Mutating a nanobody against a bacterial toxin 30 domain

A phenylalanine, its aromatic ring presented from a strand and flanked by loops, is the landmark of this site. The target is a bacterial toxin 30 domain-containing protein from Bacilli, possibly just one domain of it, and the binder is a nanobody. All structures and outcomes here come from computer prediction, not experiment.

Target sequence: MSRIPKEANKRVLTPQPGKVTEGFEYTWKTSEGAKMTVRVHGPDASAPAGSNAANDWVVRVQQGKKYLDPISGEFQPPGISRPNSEFYNEELINNTNIPIQAPKK

Starting nanobody: QVQLVESGGGLVQAGGSLRLSCGASGTSVDNLVVGWYRQASGKQRELVASILVLDIEAYADSVKGRFTISRDNAKNTVYLQMNSLKPEDTAVYYCKATSYGRPDGPTYWGQGTQVTVSS

Here is the predicted structure of the unmutated complex.
Amino acid sequence: MSRIPKEANKRVLTPQPGKVTEGFEYTWKTSEGAKMTVRVHGPDASAPAGSNAANDWVVRVQQGKKYLDPISGEFQPPGISRPNSEFYNEELINNTNIPIQAPKK
Amino acid sequence: QVQLVESGGGLVQAGGSLRLSCGASGTSVDNLVVGWYRQASGKQRELVASILVLDIEAYADSVKGRFTISRDNAKNTVYLQMNSLKPEDTAVYYCKATSYGRPDGPTYWGQGTQVTVSS
């Protein structure tokens, strides 16, 4: 259960009605120098319709500014999420929001 | 140096079970994102299952309910339990690991293990 190290900083996300209303974020730095962020949140009403983040509780795993793609198992660059970037990729962005079962119940 | 060694493949009758092992050396499986991928003859390699941070599991739709991925930190090994096997599961199975503890996130592949499911 505890893949998050005890030294990780835990932050409860500020509820935002109409957007994300529940969630947590863990941050830490690995002994090998990577900055890790694990963000878990409930459905985001402002996310694109039909997306993972709109429908489900999701986790997003970051190493620095890169996001984990669970299909490839590799961290993807941040430009995939910027609409004006040539690397913009909605399918890949969606995959980085990994559906999970709701933490309670 | 990080190395991954797959084992547990073989020939099995349809409806049978196998457990694949991906043994890691040179690092702890705690520091890895590990996935099982398979490649059938003449096809592209596809994700079968992966185990992520927080032990979050992801599965291909074709194997949900039949396959289970797990991690055993004491043995430094990731397992793929394959139940209710079908001939279409026949493939070479590879484990892939990505180190999330390092800034570059290096990836590693095993050499593969053959799984053959006879009708």

Numbering runs sequentially along each chain, without an antibody scheme. Residues belong to the nanobody unless marked as the target's. The starting design is the first running best, and only a design that beats the running best has its mutations carried forward.

Design 1. The predicted summary for P103L, in CDR3: a large setback. The proline rests against target G33 and A34, but with leucine the model finds no reliable binding arrangement. Leucine changes both side-chain shape and backbone freedom, and the contacts do not reveal which matters.

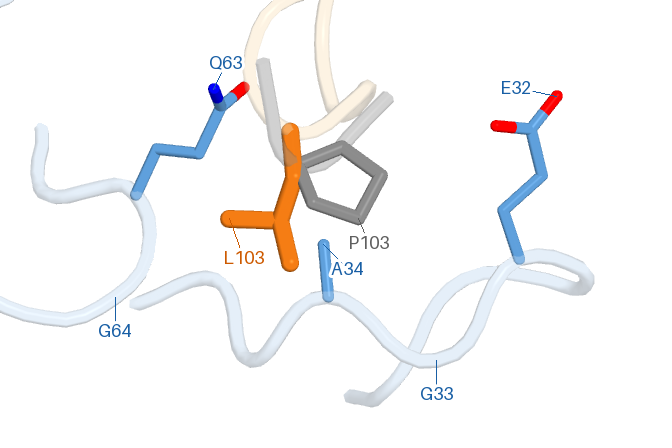
P103L near target G33 and A34, with the old side chain gray, the new one orange and target residues blue. Only one of the repeated predictions is pictured each time, with dashes for its possible hydrogen bonds; only those that persist from model to model count as bonds in the text.

Design 2. The way I see it, L54Q in CDR2 is a large loss for predicted binding. L54 lies against target I4, one hydrocarbon side chain on another, while the glutamine version has no dependable fit. A polar amide probably suits this oily spot poorly.

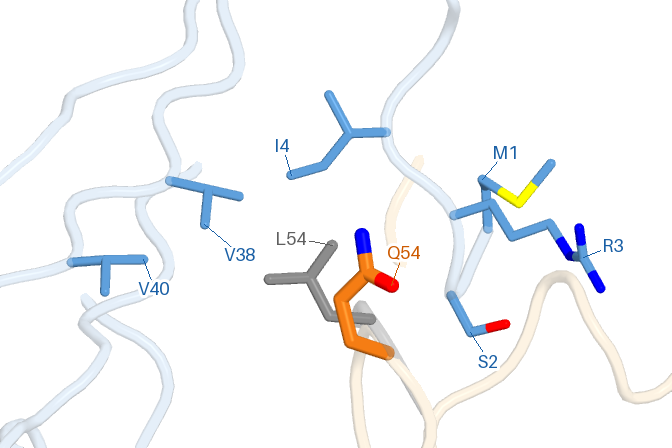
L54Q near target R3, I4 and V38.

Design 3. With L52M and V53R in CDR2 and T98Y and G101L in CDR3, the binding call is greatly weakened in the prediction. Originally, L52 touches target L68 and I98, V53 meets target V61, T98 hydrogen-bonds to the target G73 backbone, and the G101 backbone bonds to target T30. The new complex is uncertain. Arginine's charge in a hydrophobic patch is one suspect among the four.

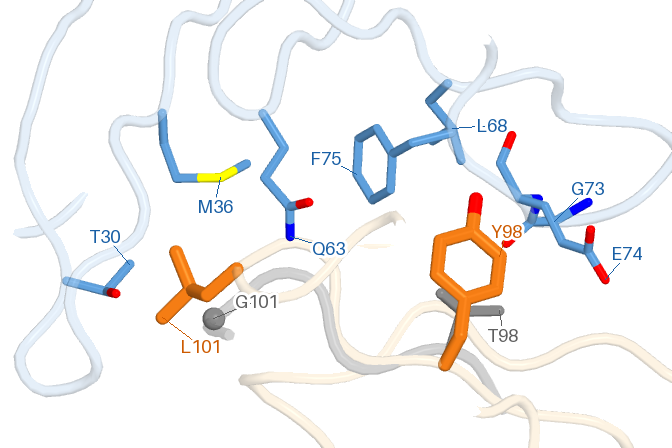
T98Y and G101L, overlaid on the earlier design's pose, near target T30, G73 and F75.

Design 4. In summary, L54D is a large predicted setback. The leucine's contact with target I4 gives way to no clear docking at all. Aspartate is costly to strip of water, so this result strengthens the inference that position 54 prefers a nonpolar side chain.

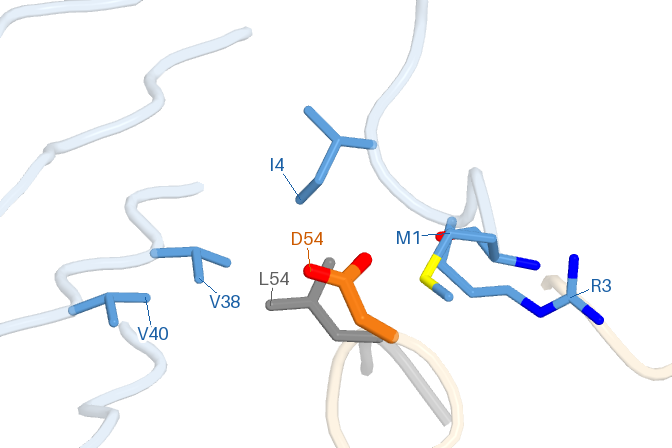
L54D, overlaid on the earlier design's pose, near target I4 and V38.

Design 5. I read P103G as a large loss for modelled binding. Glycine removes the ring that lies on target G33 and A34, and the nanobody has no settled position. Lost surface or a looser loop could contribute, though the contacts cannot decide.

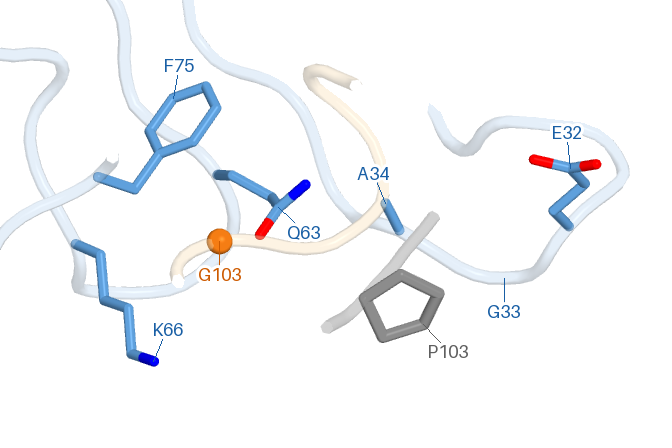
P103G, overlaid on the earlier design's pose, near target G33 and A34.

Design 6. For D55F in CDR2 with G101F, predicted binding falls far below the running best. D55 only grazes target M1 and R3, and G101 bonds to target T30 through its backbone. With two phenylalanines, no credible complex emerges. Crowding is plausible, but neither ring is tested alone.

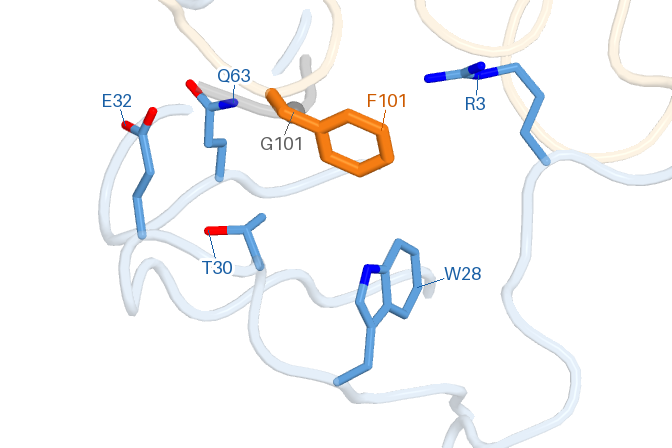
G101F near target W28, T30 and E32.

Design 7. D30N in CDR1, D55G, Y100R and P103V add up to a large predicted setback. D30 and D55 have little contact to lose, whereas CDR3's Y100 lies on target M36 and F75, and P103 on target G33 and A34. The mutant cannot be placed reliably. Trading an aromatic ring for a charge may hurt, but the blame cannot be separated.

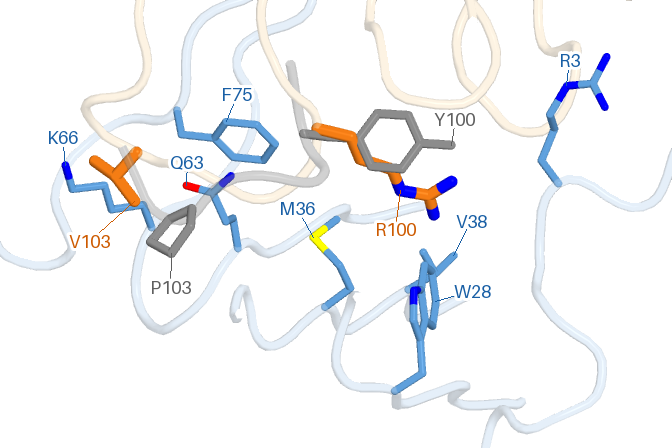
Y100R and P103V, overlaid on the earlier design's pose, near target M36, Q63 and F75.

Design 8. As I see it, L54V with G101V is a gain for predicted binding. V54 keeps target I4 and also reaches target M1 and V38. V101 retains the backbone hydrogen bond to target T30 while adding side-chain packing against target T30 and E32. Elsewhere, V33 meets target G73, and D104 gains a backbone bond to target Q63 and a salt bridge to target K66, although T98 leaves target F75. Compact nonpolar side chains seem to fit well, with the credit shared. Both valines are carried forward in the new running best.

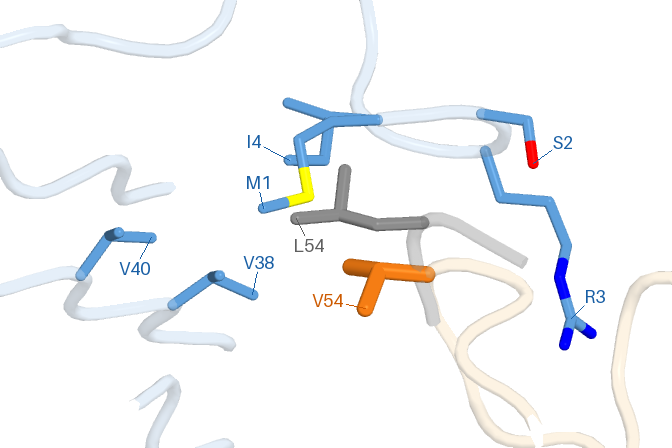
L54V near target M1, I4 and V38.

Design 9. The call on V53W, K96R, V101A and R102Y is much weaker predicted binding. In the running best, V53 sits against target V61, V101 against target T30 and E32, and CDR3's K96 and R102 form salt bridges with target E74 and E32, respectively. The mutant lacks a trustworthy arrangement. Tryptophan's bulk or a disturbed charge pair might be responsible.

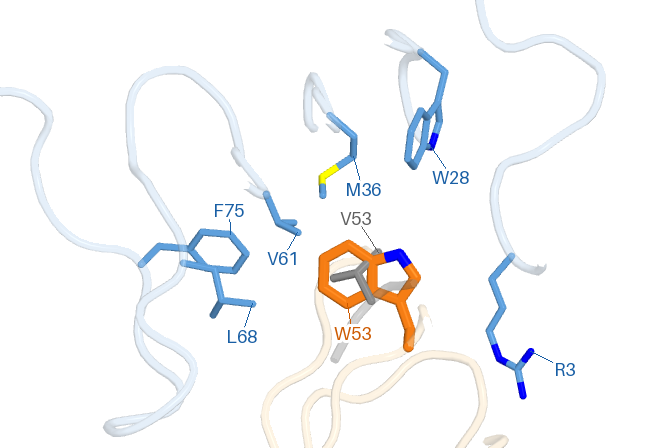
V53W near target W28, M36 and V61.

Design 10. The predicted summary for D30S, V54A, A58V and V101A: a neutral change. S30 gives up the salt bridge that D30 now makes with target R3. A54 holds only target I4, and A101 keeps just its backbone bond to target T30. Meanwhile, V58 in CDR2 settles against target P70, and V53 gains target W28. Gains may offset losses, and alanine appears tolerable at 54 and 101 in this company. The running best stands.

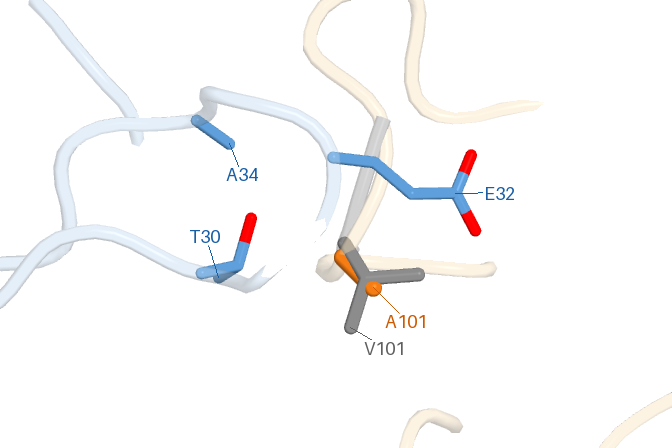
V101A near target T30, E32 and A34.

Design 11. To my eye, I51Q in CDR2 is a non-event for predicted binding. Either side chain merely brushes target R3, which probably explains the indifference. D55 gains a hydrogen bond to the target S2 backbone and T98 regains target F75, while D104 loses target Q63 and K66. The mutation is dropped.

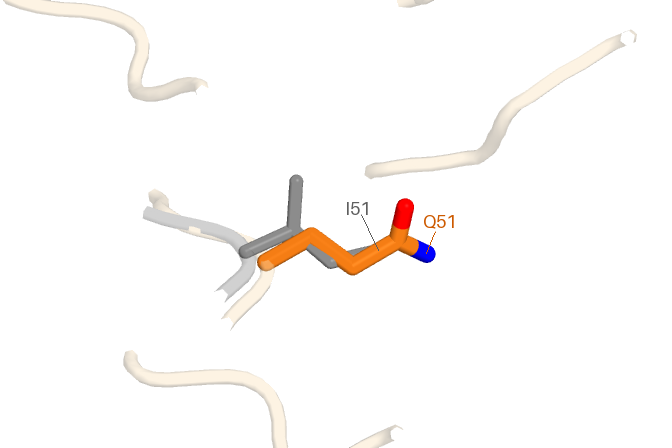
I51Q, with no target residue close enough to be drawn.

Design 12. With D30S and the CDR3 mutations S99N, P103Y and G105N, predicted binding is improved relative to the running best. Y103 preserves the proline's packing against target G33 and A34, and adds hydrogen bonds to the target G33 backbone and, through its own backbone, to target K66. Where G105 had no steady partner, N105 bonds to target K66 and lies against target F75. S30 gives up target R3, and N99 makes no lasting contact. In CDR2, V53 and V54 gain target W28, though V54 loses target V38. The new CDR3 bonds are a likely source of the gain, but no mutation is isolated. All four are carried forward.

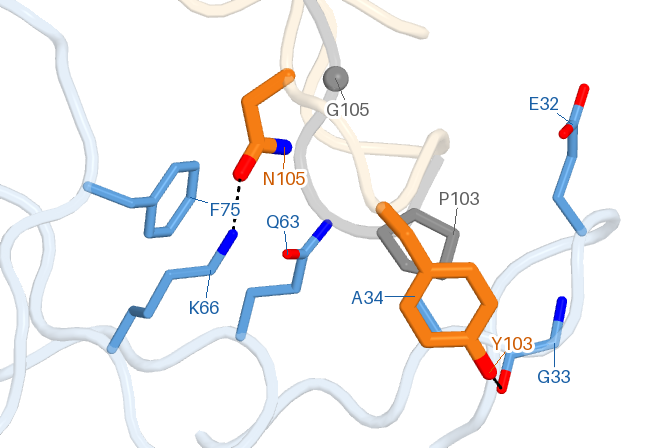
P103Y and G105N near target G33, A34, K66 and F75.

Design 13. In short, L52F is a predicted setback. Phenylalanine keeps leucine's contacts with target L68 and P70 and adds target I98, but V33 loses target G73. The larger ring may nudge the neighbouring loop away. Touching more of the target does not guarantee a better fit.

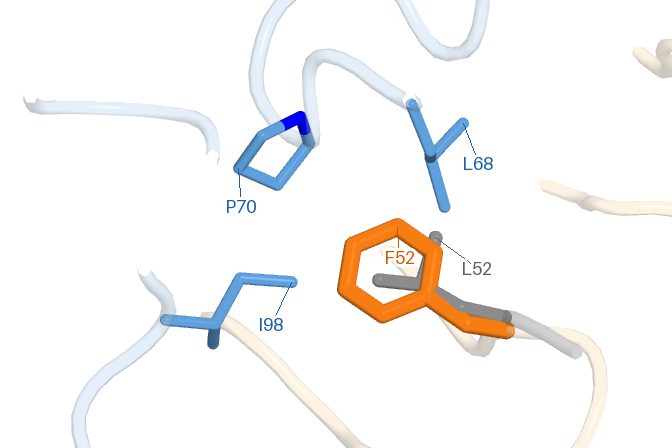
L52F near target L68, P70 and I98.

Design 14. I take V54D, I56Y, Y100W and T107S to be a large loss for computed binding. Beforehand, V54 touches target R3, I4 and W28, CDR2's I56 touches target V59 and I98, Y100 touches target M36 and F75, and CDR3's T107 touches target E74. Afterwards, the docking is unresolved. Aspartate at 54 already fares badly alone in design 4, so it may suffice here.

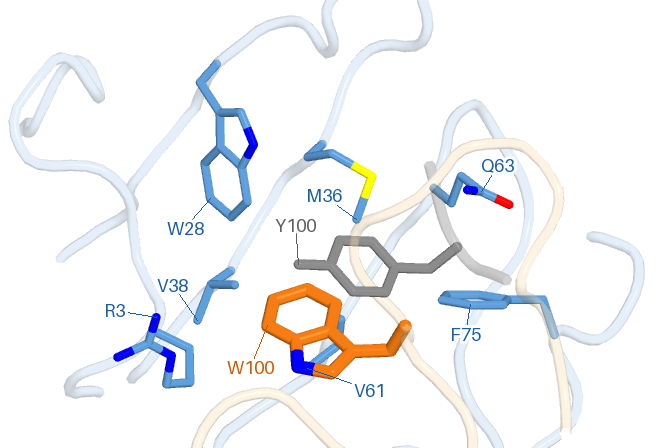
Y100W near target W28, M36 and F75.

Design 15. For S50E in CDR2 with T98S, the predicted binding call is greatly weakened. The hydroxyls of S50 and T98 bond to the backbone of target P70 and G73, respectively, and the mutant finds no convincing placement. Serine keeps a hydroxyl, whereas charged glutamate cannot donate a hydrogen bond, making S50E the likelier, though unproven, cause.

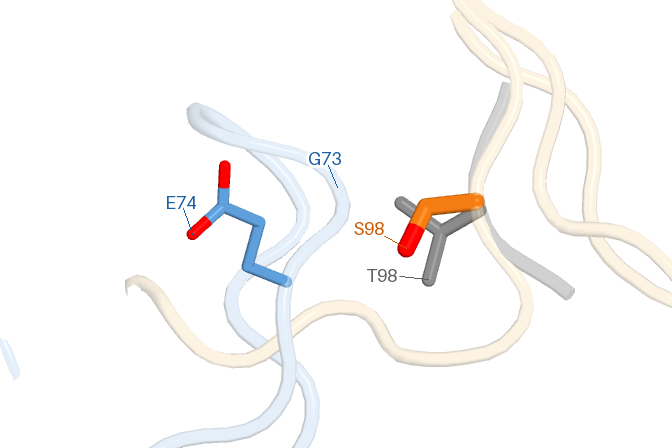
T98S, overlaid on the earlier design's pose, near target G73 and E74.

Design 16. V54S amounts to a large predicted setback. Valine nestles among target R3, I4 and W28, but serine yields no well-defined complex. Since the similarly small alanine is tolerated in design 10, polarity looks more important than size.

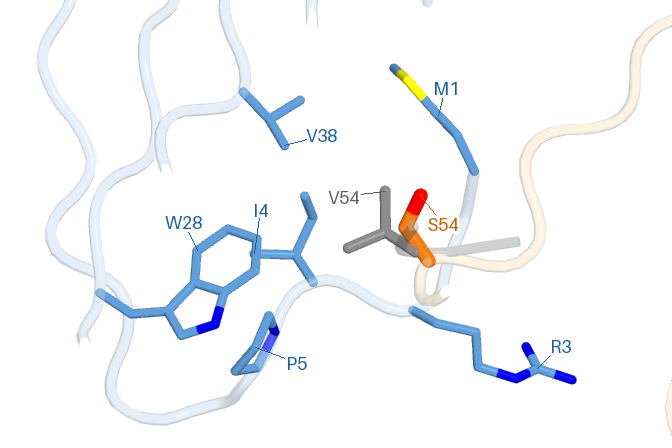
V54S, overlaid on the earlier design's pose, near target R3, I4 and W28.

Design 17. In my reading, V33Q in CDR1 with K96H, T98Y and V101L is a large loss for predicted binding. The mutations replace V33's packing against target L68 and G73, K96's salt bridge to target E74, T98's bond to target G73 and V101's fit against target T30 and E32. No reliable arrangement remains. T98Y and leucine at 101 also appear together in design 3, which casts suspicion on them without proof.

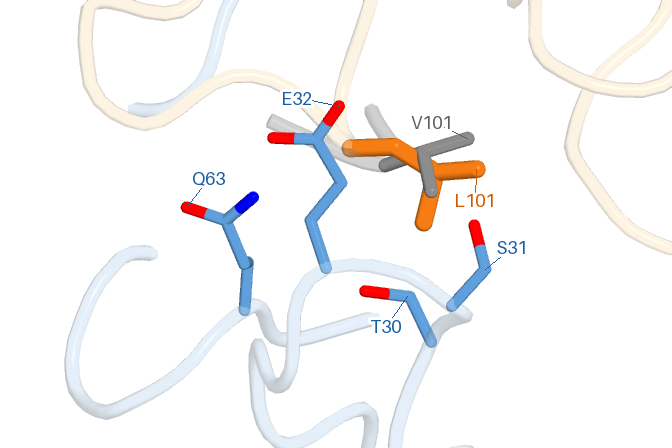
V101L, overlaid on the earlier design's pose, near target T30 and E32.

Design 18. The call on A58V is improved predicted binding relative to the running best. Alanine skims target P70, and valine skims both target P70 and I98. A little more hydrocarbon may help at this edge, but such faint contacts do not really explain the gain. The mutation is kept.

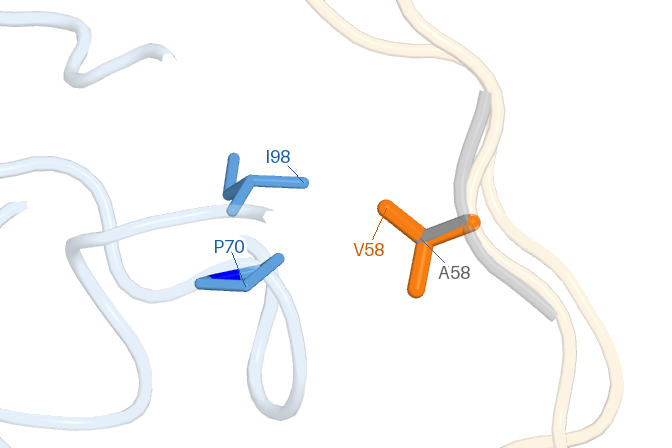
A58V near target P70 and I98.

Design 18 is the best overall, with predicted binding far better than the start and a confidently modelled interface. It carries D30S, L54V, A58V, S99N, G101V, P103Y and G105N.

Final nanobody: QVQLVESGGGLVQAGGSLRLSCGASGTSVSNLVVGWYRQASGKQRELVASILVVDIEVYADSVKGRFTISRDNAKNTVYLQMNSLKPEDTAVYYCKATNYVRYDNPTYWGQGTQVTVSS

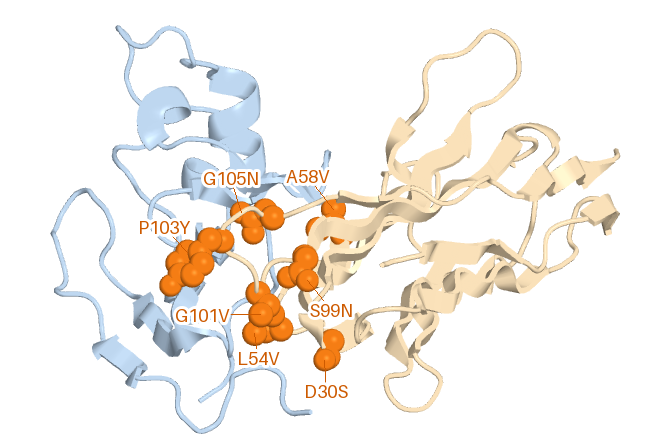
The final complex, with the target pale blue, the binder pale orange and side chains that differ from the start as orange spheres.

For this target, the predictions favor modest nonpolar side chains in CDR2. Valines at 53 and 54 cover the hydrophobic patch around target I4, W28, M36 and V61, I56 meets target V59, and leucine beats phenylalanine at 52, against target L68 and P70. Valine is preferred at 58 in the final setting.

The predictions also favor designs that keep hydrogen-bond donors facing the target's backbone from P70 to G73: framework Y37, S50, K96 and T98, with K96 also pairing with target E74. V33 and framework L47 supply nonpolar packing alongside. In CDR3, the favored combination is aromatic Y100 on target M36 and F75, compact V101 at target T30 and E32, Y103 over target G33 and A34, and the N105 amide bonding to target K66. Most of these choices are not tested singly.

The clearest things to avoid, according to the predictions, are polar or charged residues at 54 and leucine or glycine at 103. Large residues at 53, 98 and 101 and glutamate at 50 also look risky, though that evidence comes only from combined mutations.